A binder for this site had to match a surface on which acidic and basic side chains lay close to amides and aliphatic groups. The target was a thioredoxin-like fold domain-containing protein from Gammaproteobacteria, and the site comprised helical segments with an adjoining loop and strand. The binder was an antibody Fv. All structures and outcomes here are a model's predictions, plausible but untested by experiment.

Target sequence: MQVQLLVTHTDFCIHNLERELDNVGIQYQIDYIEDNPKQVNAYHIRHSPNIFIQGKLIFRYQPSPAELKILLEKESLYQG

Starting design: VH: QVQLQESGAELVRPGASVKLSCKASGYTFTDNAMNWVKQRPGQGLEWIGNIIPLLGIINYNQKFKDKATLTVDKSSNTAYIQLSSPTSEDSAVYYCTRVYDGLNYWGQGTTLTVSA VL: DIQLTQSPALMSASPGEKVTMTCSASSSIHRVYWYQQKPRSSPKPWIYLTSSLASGVPARFSGSGSGTSYSLTISSMEAEDAATYYCQQGNSYPYTFGGGTKLELK

Computed backbone of the complex, before any changes:
């Protein structure tokens, strides 16, 4: 499962999200809005955080732990 | 109280398959990933693979793909590692870990000795 | 695979000295995790997400870094800090650990 967090350098609240992903065991990548103008423009990114799962923009906000787990289970139904 | 109960020390002959266990208790088993880690003197710490119970996924370090088989029994909250065709290279301490608050919390480890 | 190189492999410090050890990654990563291990004991969680202290870790410890360069610092060495410290990356599979820095008192 590919997870990308697209965030600002000043979004210090993402540590809660990072801990939740680590607890579940999900690998994730951090990219910065300030450094990714093409992606920002293509998806009309205006706020932080943004969560891409399997290349799709799923959340434009910080989800609750419950929302995140439900979505991760849904996106993981493919087991190879 | 959260506990990881690892199976006891093992002494095996080369080639005799061995299965180590790690029983988790005191938390919701599906909330946290579990890792298996090998420690040998001079080789440091090596990640063997993990179990992601929420998703039913098992991932392997490619180095260990043909050596280790990870399984889980959700009814007993127990994870297993089976080592095929052990050699002296497999003599090590094997840890199971629980990922909580972003960090690995380690069991006490199981010492495996593969005799000559 | 992302290789982590810890330096130095072995160091000594007297009580009260500032201690700094490093963890260098073979390619850019976003964060590292640190573990403390004493002889005949399992590693203990120490620092997560580069700079956050695990529960019960003394305030004299700190972590920092970005990209390929990370460090653990003890502002004032105490006898109980003598241990081996490992860094770990969780950026990509396989997860990898540094070779460790053994910190001795004196």

Numbering is sequential along each chain. Binder residues are marked VH or VL, and unmarked residues belong to the target. Each candidate was built on, and compared with, the best design so far, called the reference.

## Candidate 1: VL 93 and 95

VL Y93H and Y95H replaced two CDR-L3 tyrosines that packed against Gln27. Predicted affinity was essentially unchanged, and the starting design remained the reference. VL His93 hydrogen-bonded to Gln27, while VL His95 made no stable contact, so gain and loss may have cancelled.

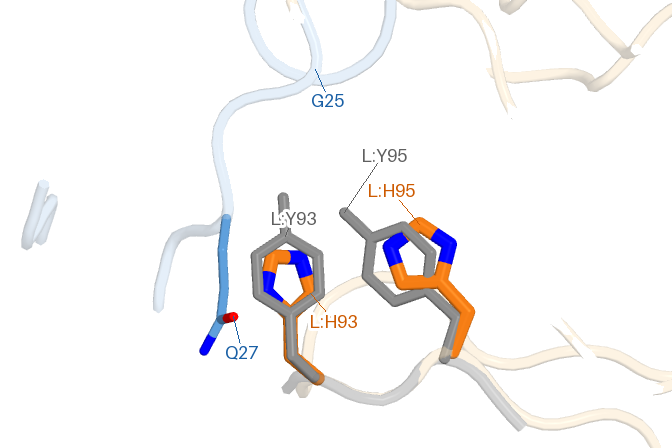
VL Y93H and Y95H near Gly25 and Gln27, with old side chains gray, new ones orange and target residues blue. The close-ups each come from a single predicted structure, whose polar contacts are dashed; only those that persist from model to model count as bonds in the text.

## Candidate 2: VH 33, 100 and 101

The replacements were VH A33Q, Y100D and D101W. VH Ala33 shared a backbone hydrogen bond with Asn23, VH Tyr100 grazed Asn23, and VH Asp101 formed a salt bridge with Arg19. The modelled interface improved, and this became the reference.

VH Gln33 kept the backbone bond, added one to the Asp22 backbone and packed on Val24 and Gly25. VH Asp100 took over the Arg19 salt bridge and hydrogen-bonded to Asn23, while VH Trp101 covered His15 and Arg19. Moving the acid along CDR-H3 apparently preserved charge pairing while admitting a large ring, although no replacement was isolated.

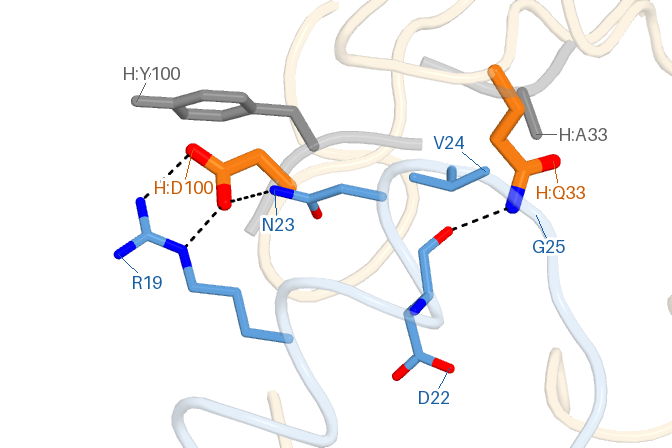
VH A33Q and Y100D with Arg19, Asp22, Asn23, Val24 and Gly25.

## Candidate 3: VH 100 and 101, VL 93

VH D100N and W101R altered the residues facing Arg19, and VL Y93F removed a hydroxyl from a tyrosine now bonded to the Gly25 backbone. By the model, this candidate was less likely to bind, and it was dropped. The Arg19 salt bridge and Gly25 bond disappeared, and VH Arg101 placed a positive charge beside Arg19, probably adding repulsion.

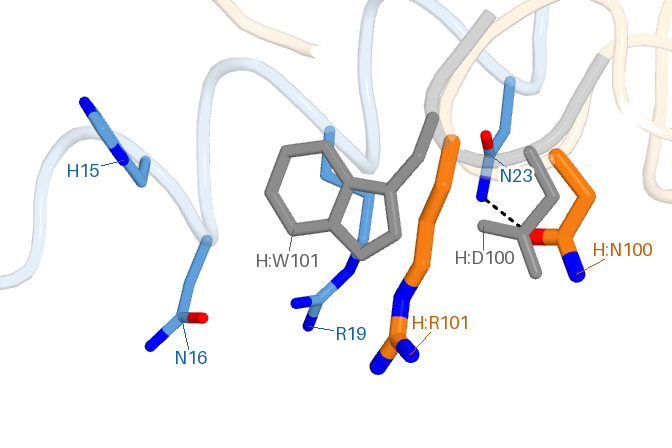
VH W101R and D100N with His15, Asn16, Arg19 and Asn23.

## Candidate 4: VH 33 and 100, VL 31

VH Q33R, VH D100L and VL R31I replaced the glutamine against Asp22 to Gly25, the acid paired with Arg19, and an arginine bridging to Glu18 and Asp22. Predicted affinity decreased sharply, and the reference stood. The model could not place the binder reliably, so new contacts were unknown. Exchanging charge partners for hydrocarbon was a plausible contributor.

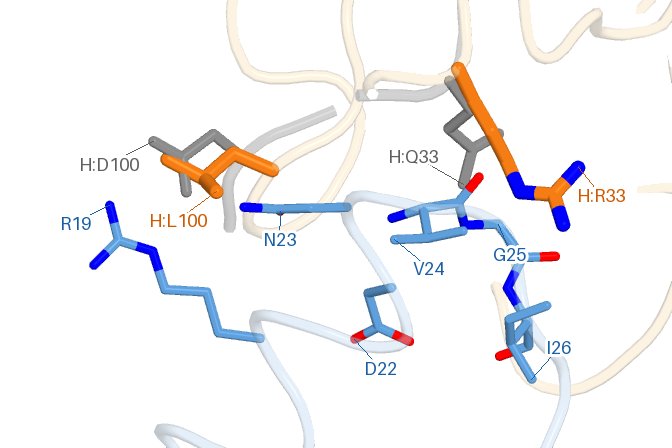
VH Q33R and D100L laid onto the reference pose, near Arg19 and Asp22 to Ile26.

## Candidate 5: VH 31 and 101, VL 31

This candidate combined VH D31Y, VH W101L and VL R31W. The old residues respectively paired with Lys69, covered His15 and Arg19, and paired with Glu18 and Asp22. The modelled interface deteriorated, and none was kept. The new rings packed on Lys69 and Glu18, and VH Leu101 reached Arg19 but not His15. Packing seemed a poor substitute for the salt bridges.

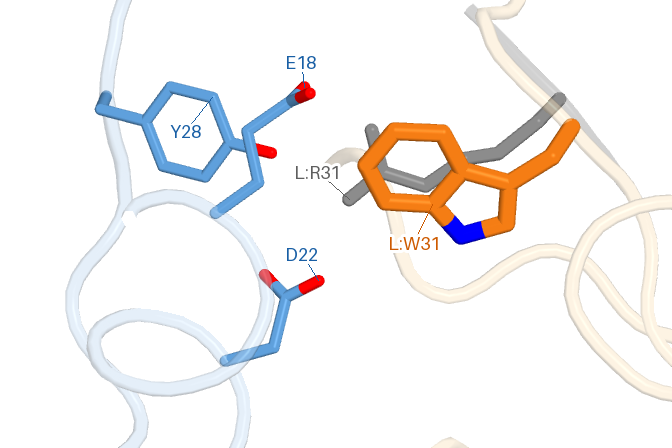
VL R31W with Glu18, Asp22 and Tyr28.

## Candidate 6: VL 49 and 90

VL L49F enlarged a CDR-L2 leucine that only brushed His15, and VL G90L added a side chain where there was no stable contact. Predicted affinity increased, and both entered the reference. VL Phe49 packed on His15 and Glu18, VL Leu90 grazed Asp22, and VL Tyr33 regained a hydrogen bond to Asp22. The ring probably covered the helix better, though VL Leu90 could have helped indirectly.

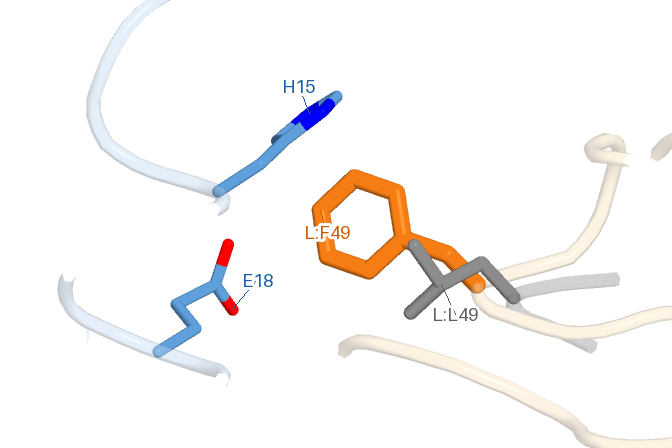
VL L49F with His15 and Glu18.

## Candidate 7: VH 99, VL 49 and 93

VH V99P, VL F49L and VL Y93V changed residues touching, in turn, Asp22, His15 and Glu18, and Gly25 and Gln27. The candidate was about as likely to bind, by the model, and the reference stayed. VH Pro99 packed on Asp22 and Asn23, and VL Val93 made a backbone hydrogen bond to Gln27. These gains perhaps offset VL Leu49 losing Glu18 and VH Asp100 losing Asn23.

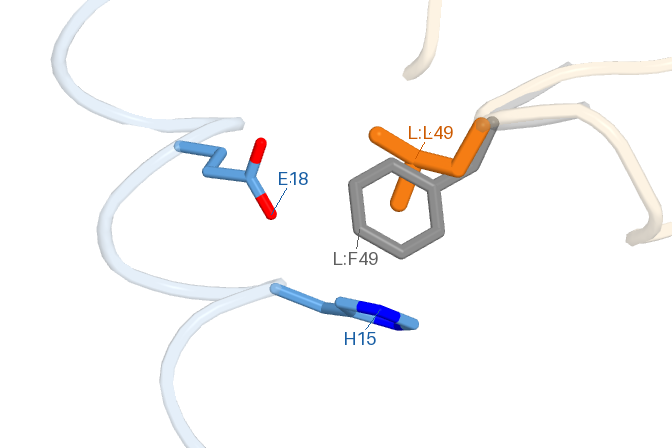
VL F49L with His15 and Glu18.

## Candidate 8: VH 33, VL 49 and 50

VH Q33A shortened the glutamine against Asp22 to Gly25, VL F49L removed the ring on His15 and Glu18, and VL T50A changed a residue without stable contact. The modelled interface deteriorated markedly, and the candidate was discarded. VH Ala33 retained only the Asn23 backbone bond, and VL Leu49 scarcely reached His15. Since F49L had been tolerated in candidate 7, suspicion fell mainly on the lost glutamine.

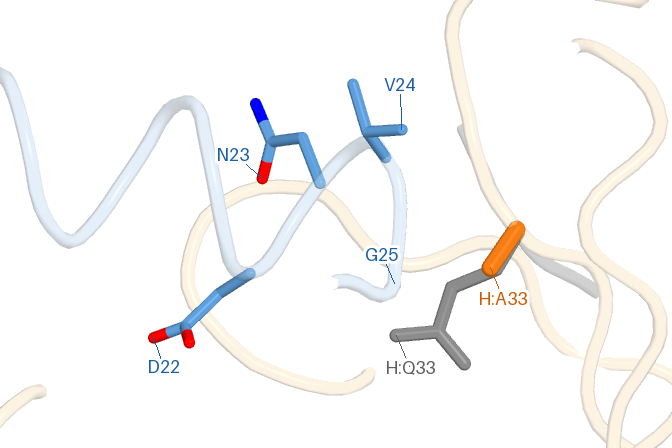
VH Q33A with Asp22, Asn23, Val24 and Gly25.

## Candidate 9: VH 33, 54 and 99

VH Q33R again replaced the glutamine, alongside VH L54V, at a leucine on Val24, Lys69 and Glu73, and VH V99N, at a valine on Asp22. The model found this candidate far less likely to bind, and the reference held. No dependable binding geometry emerged. Candidate 4 also carried Q33R, suggesting that arginine fitted poorly against this stretch of backbone.

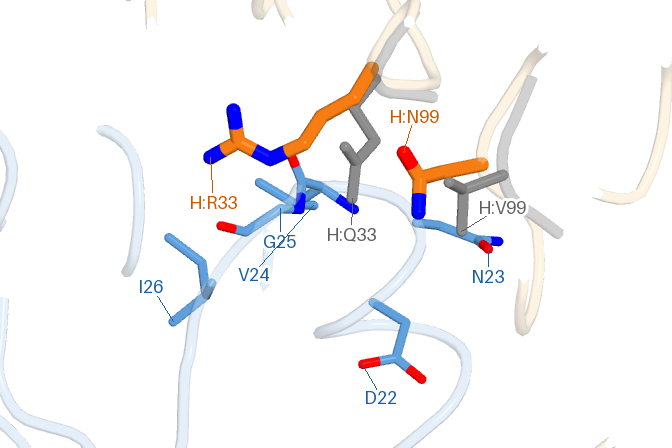
VH Q33R and V99N laid onto the reference pose, near Asp22 to Ile26.

## Candidate 10: VH 55, VL 95

VH L55F replaced a CDR-H2 leucine on Val24, Glu73 and Ser76, and VL Y95D a tyrosine that skimmed Gly25. A large decrease in predicted affinity followed, and neither was retained. VH Phe55 gained Ile26 and Leu72 but lost Ser76, while VL Asp95 made no stable contact. The contacts did not explain so large a loss, though an unpaired charge near the interface may have been costly.

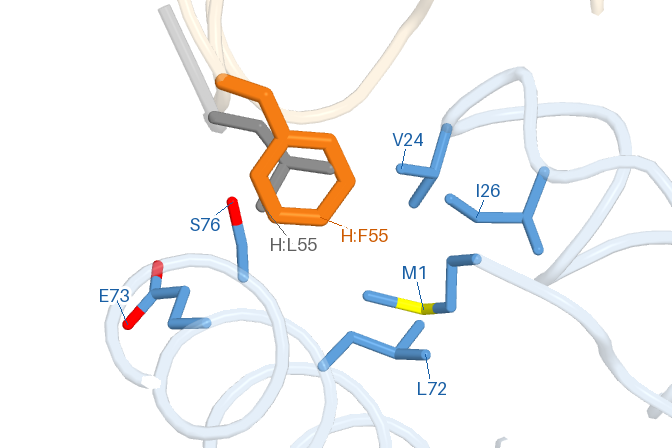
VH L55F with Val24, Ile26, Leu72, Glu73 and Ser76.

## Candidate 11: VH 31 and 100, VL 30

VH D31T and D100E changed the partners of Lys69 and Arg19, and VL H30W enlarged a histidine on Ile30. The modelled interface deteriorated severely, leaving the reference in place. VL Trp30 extended to Gln29, but VH Thr31 merely packed on Lys69 and VH Glu100 hardly touched Arg19. Both salt bridges were gone, suggesting that the acid's length mattered as well as its charge.

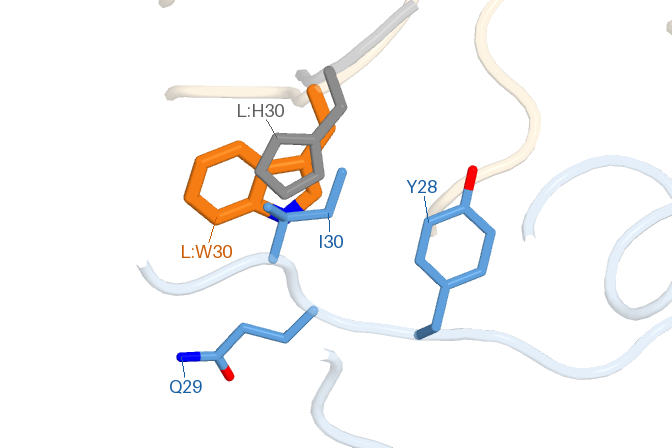
VL H30W with Tyr28, Gln29 and Ile30.

## Candidate 12: VH 99, VL 91 and 93

VH V99P was combined with VL N91G and Y93L. The valine packed on Asp22, the asparagine grazed Gln27, and the tyrosine contacted Gly25 and Gln27. This candidate was more likely to bind, by the model, and became the reference.

VH Pro99 and VL Leu93 still packed on Asp22 and Gln27. VH Trp101 gained Asn16 and VL Tyr95 hydrogen-bonded to Gln27, although the Gly25 bond and the contact of VH Asp100 with Asn23 were lost. Proline and glycine may have adjusted the loops, but the contacts gave no clear explanation.

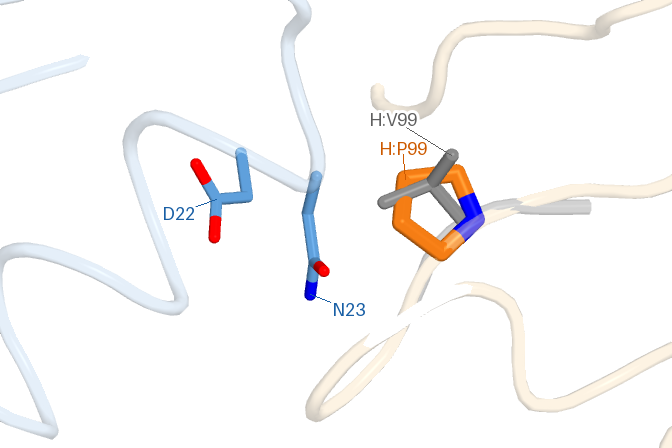
VH V99P with Asp22 and Asn23.

## Candidate 13: VH 55, VL 90 and 95

VH L55R replaced the leucine now on Leu72, Glu73 and Ser76. VL L90A trimmed a residue grazing Asp22 and Gln27, and VL Y95F changed the tyrosine bonded to Gln27. Predicted affinity decreased, and the candidate was set aside. VH Arg55 bonded to the Glu73 backbone and reached Glu75 and Tyr78, while VH Asp31 lost Lys69, suggesting a shifted VH domain. VL Ala90 made a backbone bond to Gln27, but VL Phe95 only packed there.

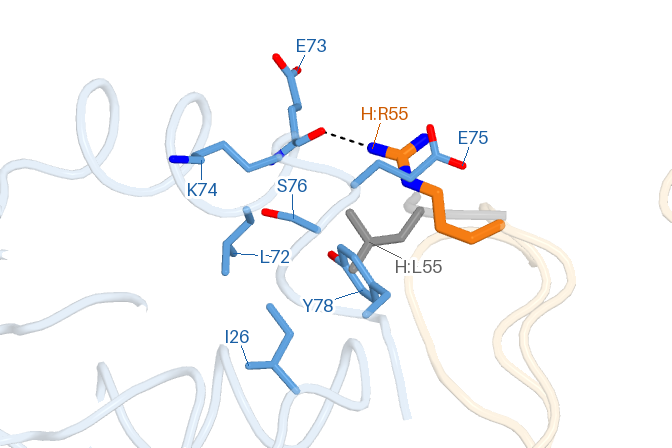
VH L55R with Ile26, Leu72 to Ser76, and Tyr78.

## Candidate 14: VH 52, VL 95

VH I52M changed an isoleucine on Val24 and Gly25, and VL Y95F again removed the hydroxyl from the tyrosine bonded to Gln27. The model rated the candidate less likely to bind, and the reference stayed. VH Met52 kept the same partners, so the hydrogen bond lost at VL Phe95 was the more evident cause, though methionine's flexibility could have contributed.

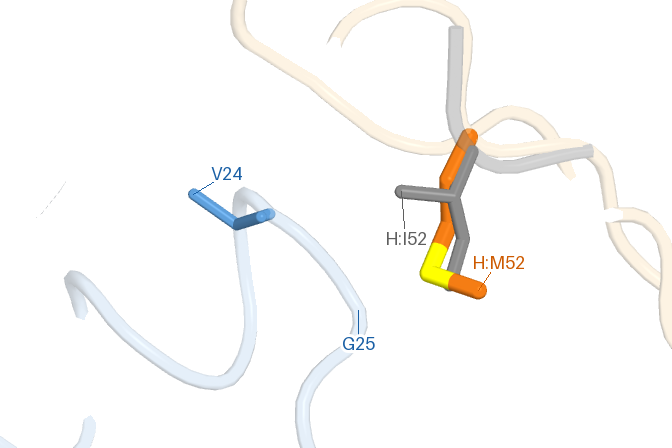
VH I52M with Val24 and Gly25.

## Candidate 15: VH 33, 52 and 101

VH Q33A and I52V shortened two residues on Val24 and Gly25, and VH W101A removed the ring over His15, Asn16 and Arg19. The modelled interface deteriorated, and none was adopted. VH Val52 preserved its packing, but VH Ala33 kept only its backbone bond and VH Ala101 made marginal contacts. The two alanines probably left too much surface uncovered.

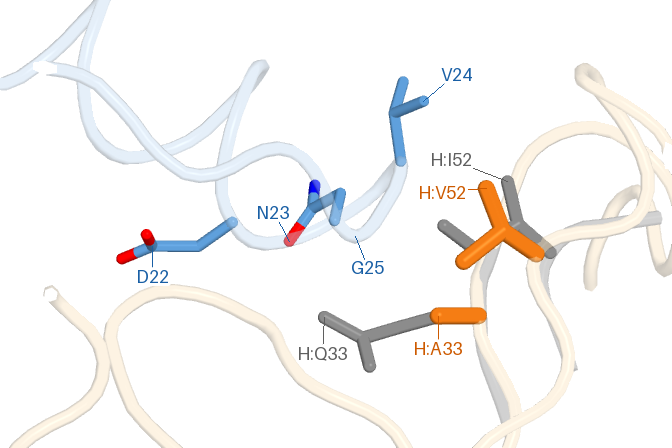
VH Q33A and I52V with Asp22, Asn23, Val24 and Gly25.

## Candidate 16: VH 33 and 101, VL 49

VH Q33A, VH W101D and VL F49L restored starting residues in place of the glutamine against Asp22 to Gly25 and the two rings on His15. Predicted affinity decreased steeply, and the reference was unchanged. VH Asp101 bridged to Arg19 again, but VH Ala33 made only backbone bonds and VL Leu49 lost Glu18. The restored salt bridge apparently could not make up for the lost packing.

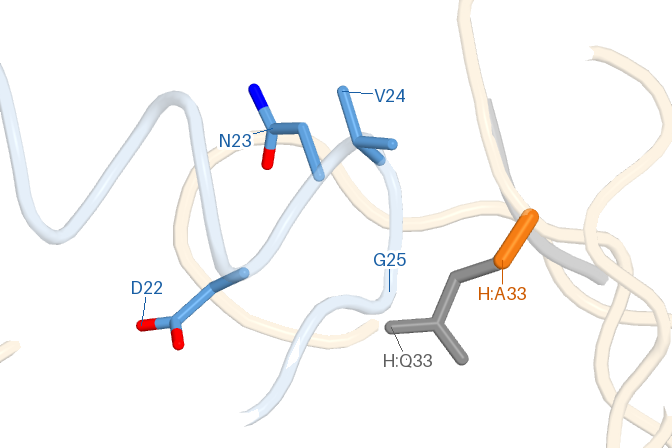
VH Q33A with Asp22, Asn23, Val24 and Gly25.

## Candidate 17: VH 100 and 101, VL 49

VH D100E lengthened the partner of Arg19, while VH W101G and VL F49L removed both rings from His15 and its neighbours. By the model, binding became less likely, and the candidate was not kept. VL Leu49 still reached His15 and Glu18, but VH Glu100 and Gly101 made only backbone bonds to Asn23. As in candidate 11, glutamate did not pair with Arg19, which, with the missing tryptophan, probably explained the decline.

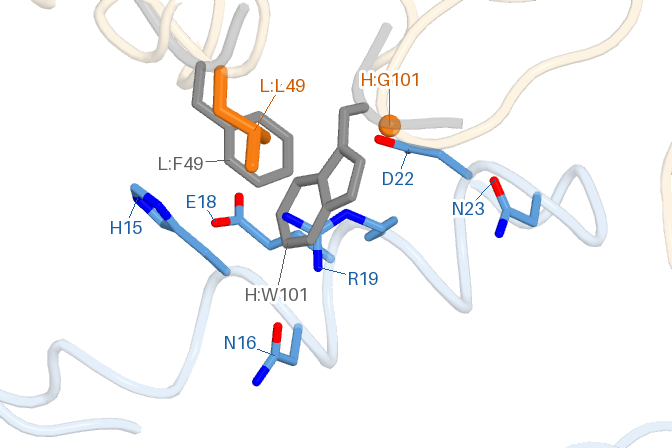
VH W101G and VL F49L with His15, Asn16, Glu18, Arg19, Asp22 and Asn23.

## Candidate 18: VH 98, VL 91

VH R98D and VL G91I replaced residues in marginal contact with Asn23 and Gln27, respectively. The modelled interface deteriorated, and the reference stood. VH Asp98 made no stable contact and VL Ile91 still only grazed Gln27, while VH Asp31, Leu54 and Leu55 each lost some packing. The effect was presumably indirect, perhaps through loop shape.

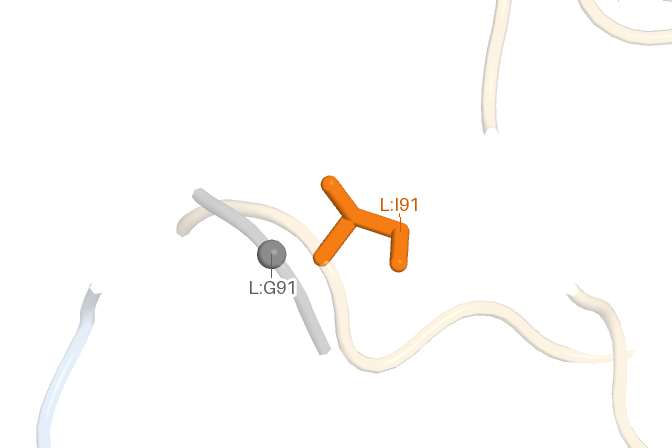
VL G91I, with no target residue close enough to be drawn.

## The resulting design

Candidate 12 was the best overall, carrying VH A33Q, V99P, Y100D and D101W with VL L49F, G90L, N91G and Y93L. Its interface was modelled with confidence, and its predicted affinity was far above that of the starting design.

Final design: VH: QVQLQESGAELVRPGASVKLSCKASGYTFTDNQMNWVKQRPGQGLEWIGNIIPLLGIINYNQKFKDKATLTVDKSSNTAYIQLSSPTSEDSAVYYCTRPDWGLNYWGQGTTLTVSA VL: DIQLTQSPALMSASPGEKVTMTCSASSSIHRVYWYQQKPRSSPKPWIYFTSSLASGVPARFSGSGSGTSYSLTISSMEAEDAATYYCQQLGSLPYTFGGGTKLELK

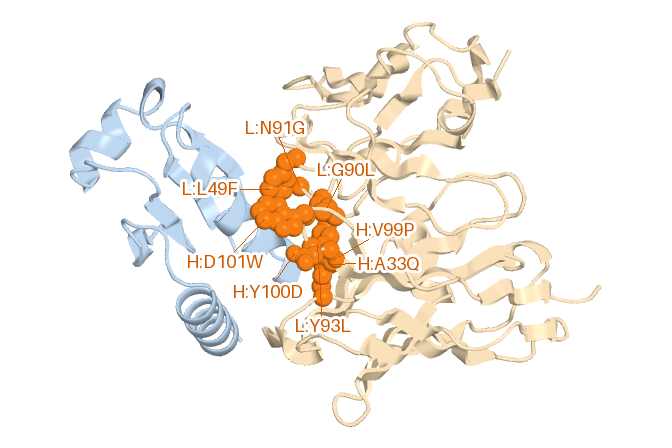
The final complex, with the target pale blue, the binder pale orange and side chains that differ from the start as orange spheres.

## What the predictions favored

The predictions favored glutamine at VH 33, bonding to the backbone at Asp22 and Asn23 and packing on Val24 and Gly25. They favored aspartate at VH 100 for Arg19, aspartate at VH 31 for Lys69, and arginine at VL 31 for Glu18. Aromatic rings at VH 101 and VL 49 covered the helix around His15, while tyrosines at VL 33 and 95 hydrogen-bonded to Asp22 and Gln27. Aliphatic side chains at VH 52, 54 and 55 met Val24, Gly25 and the helix from Lys69 to Ser76.

The model disfavored candidates with alanine or arginine at VH 33, glutamate or neutral residues at VH 100, a smaller or positive residue at VH 101, or no tyrosine at VL 95 once it bonded to Gln27. Trading salt bridges for bulk also fared poorly. Because every candidate combined replacements, these preferences remained inferences.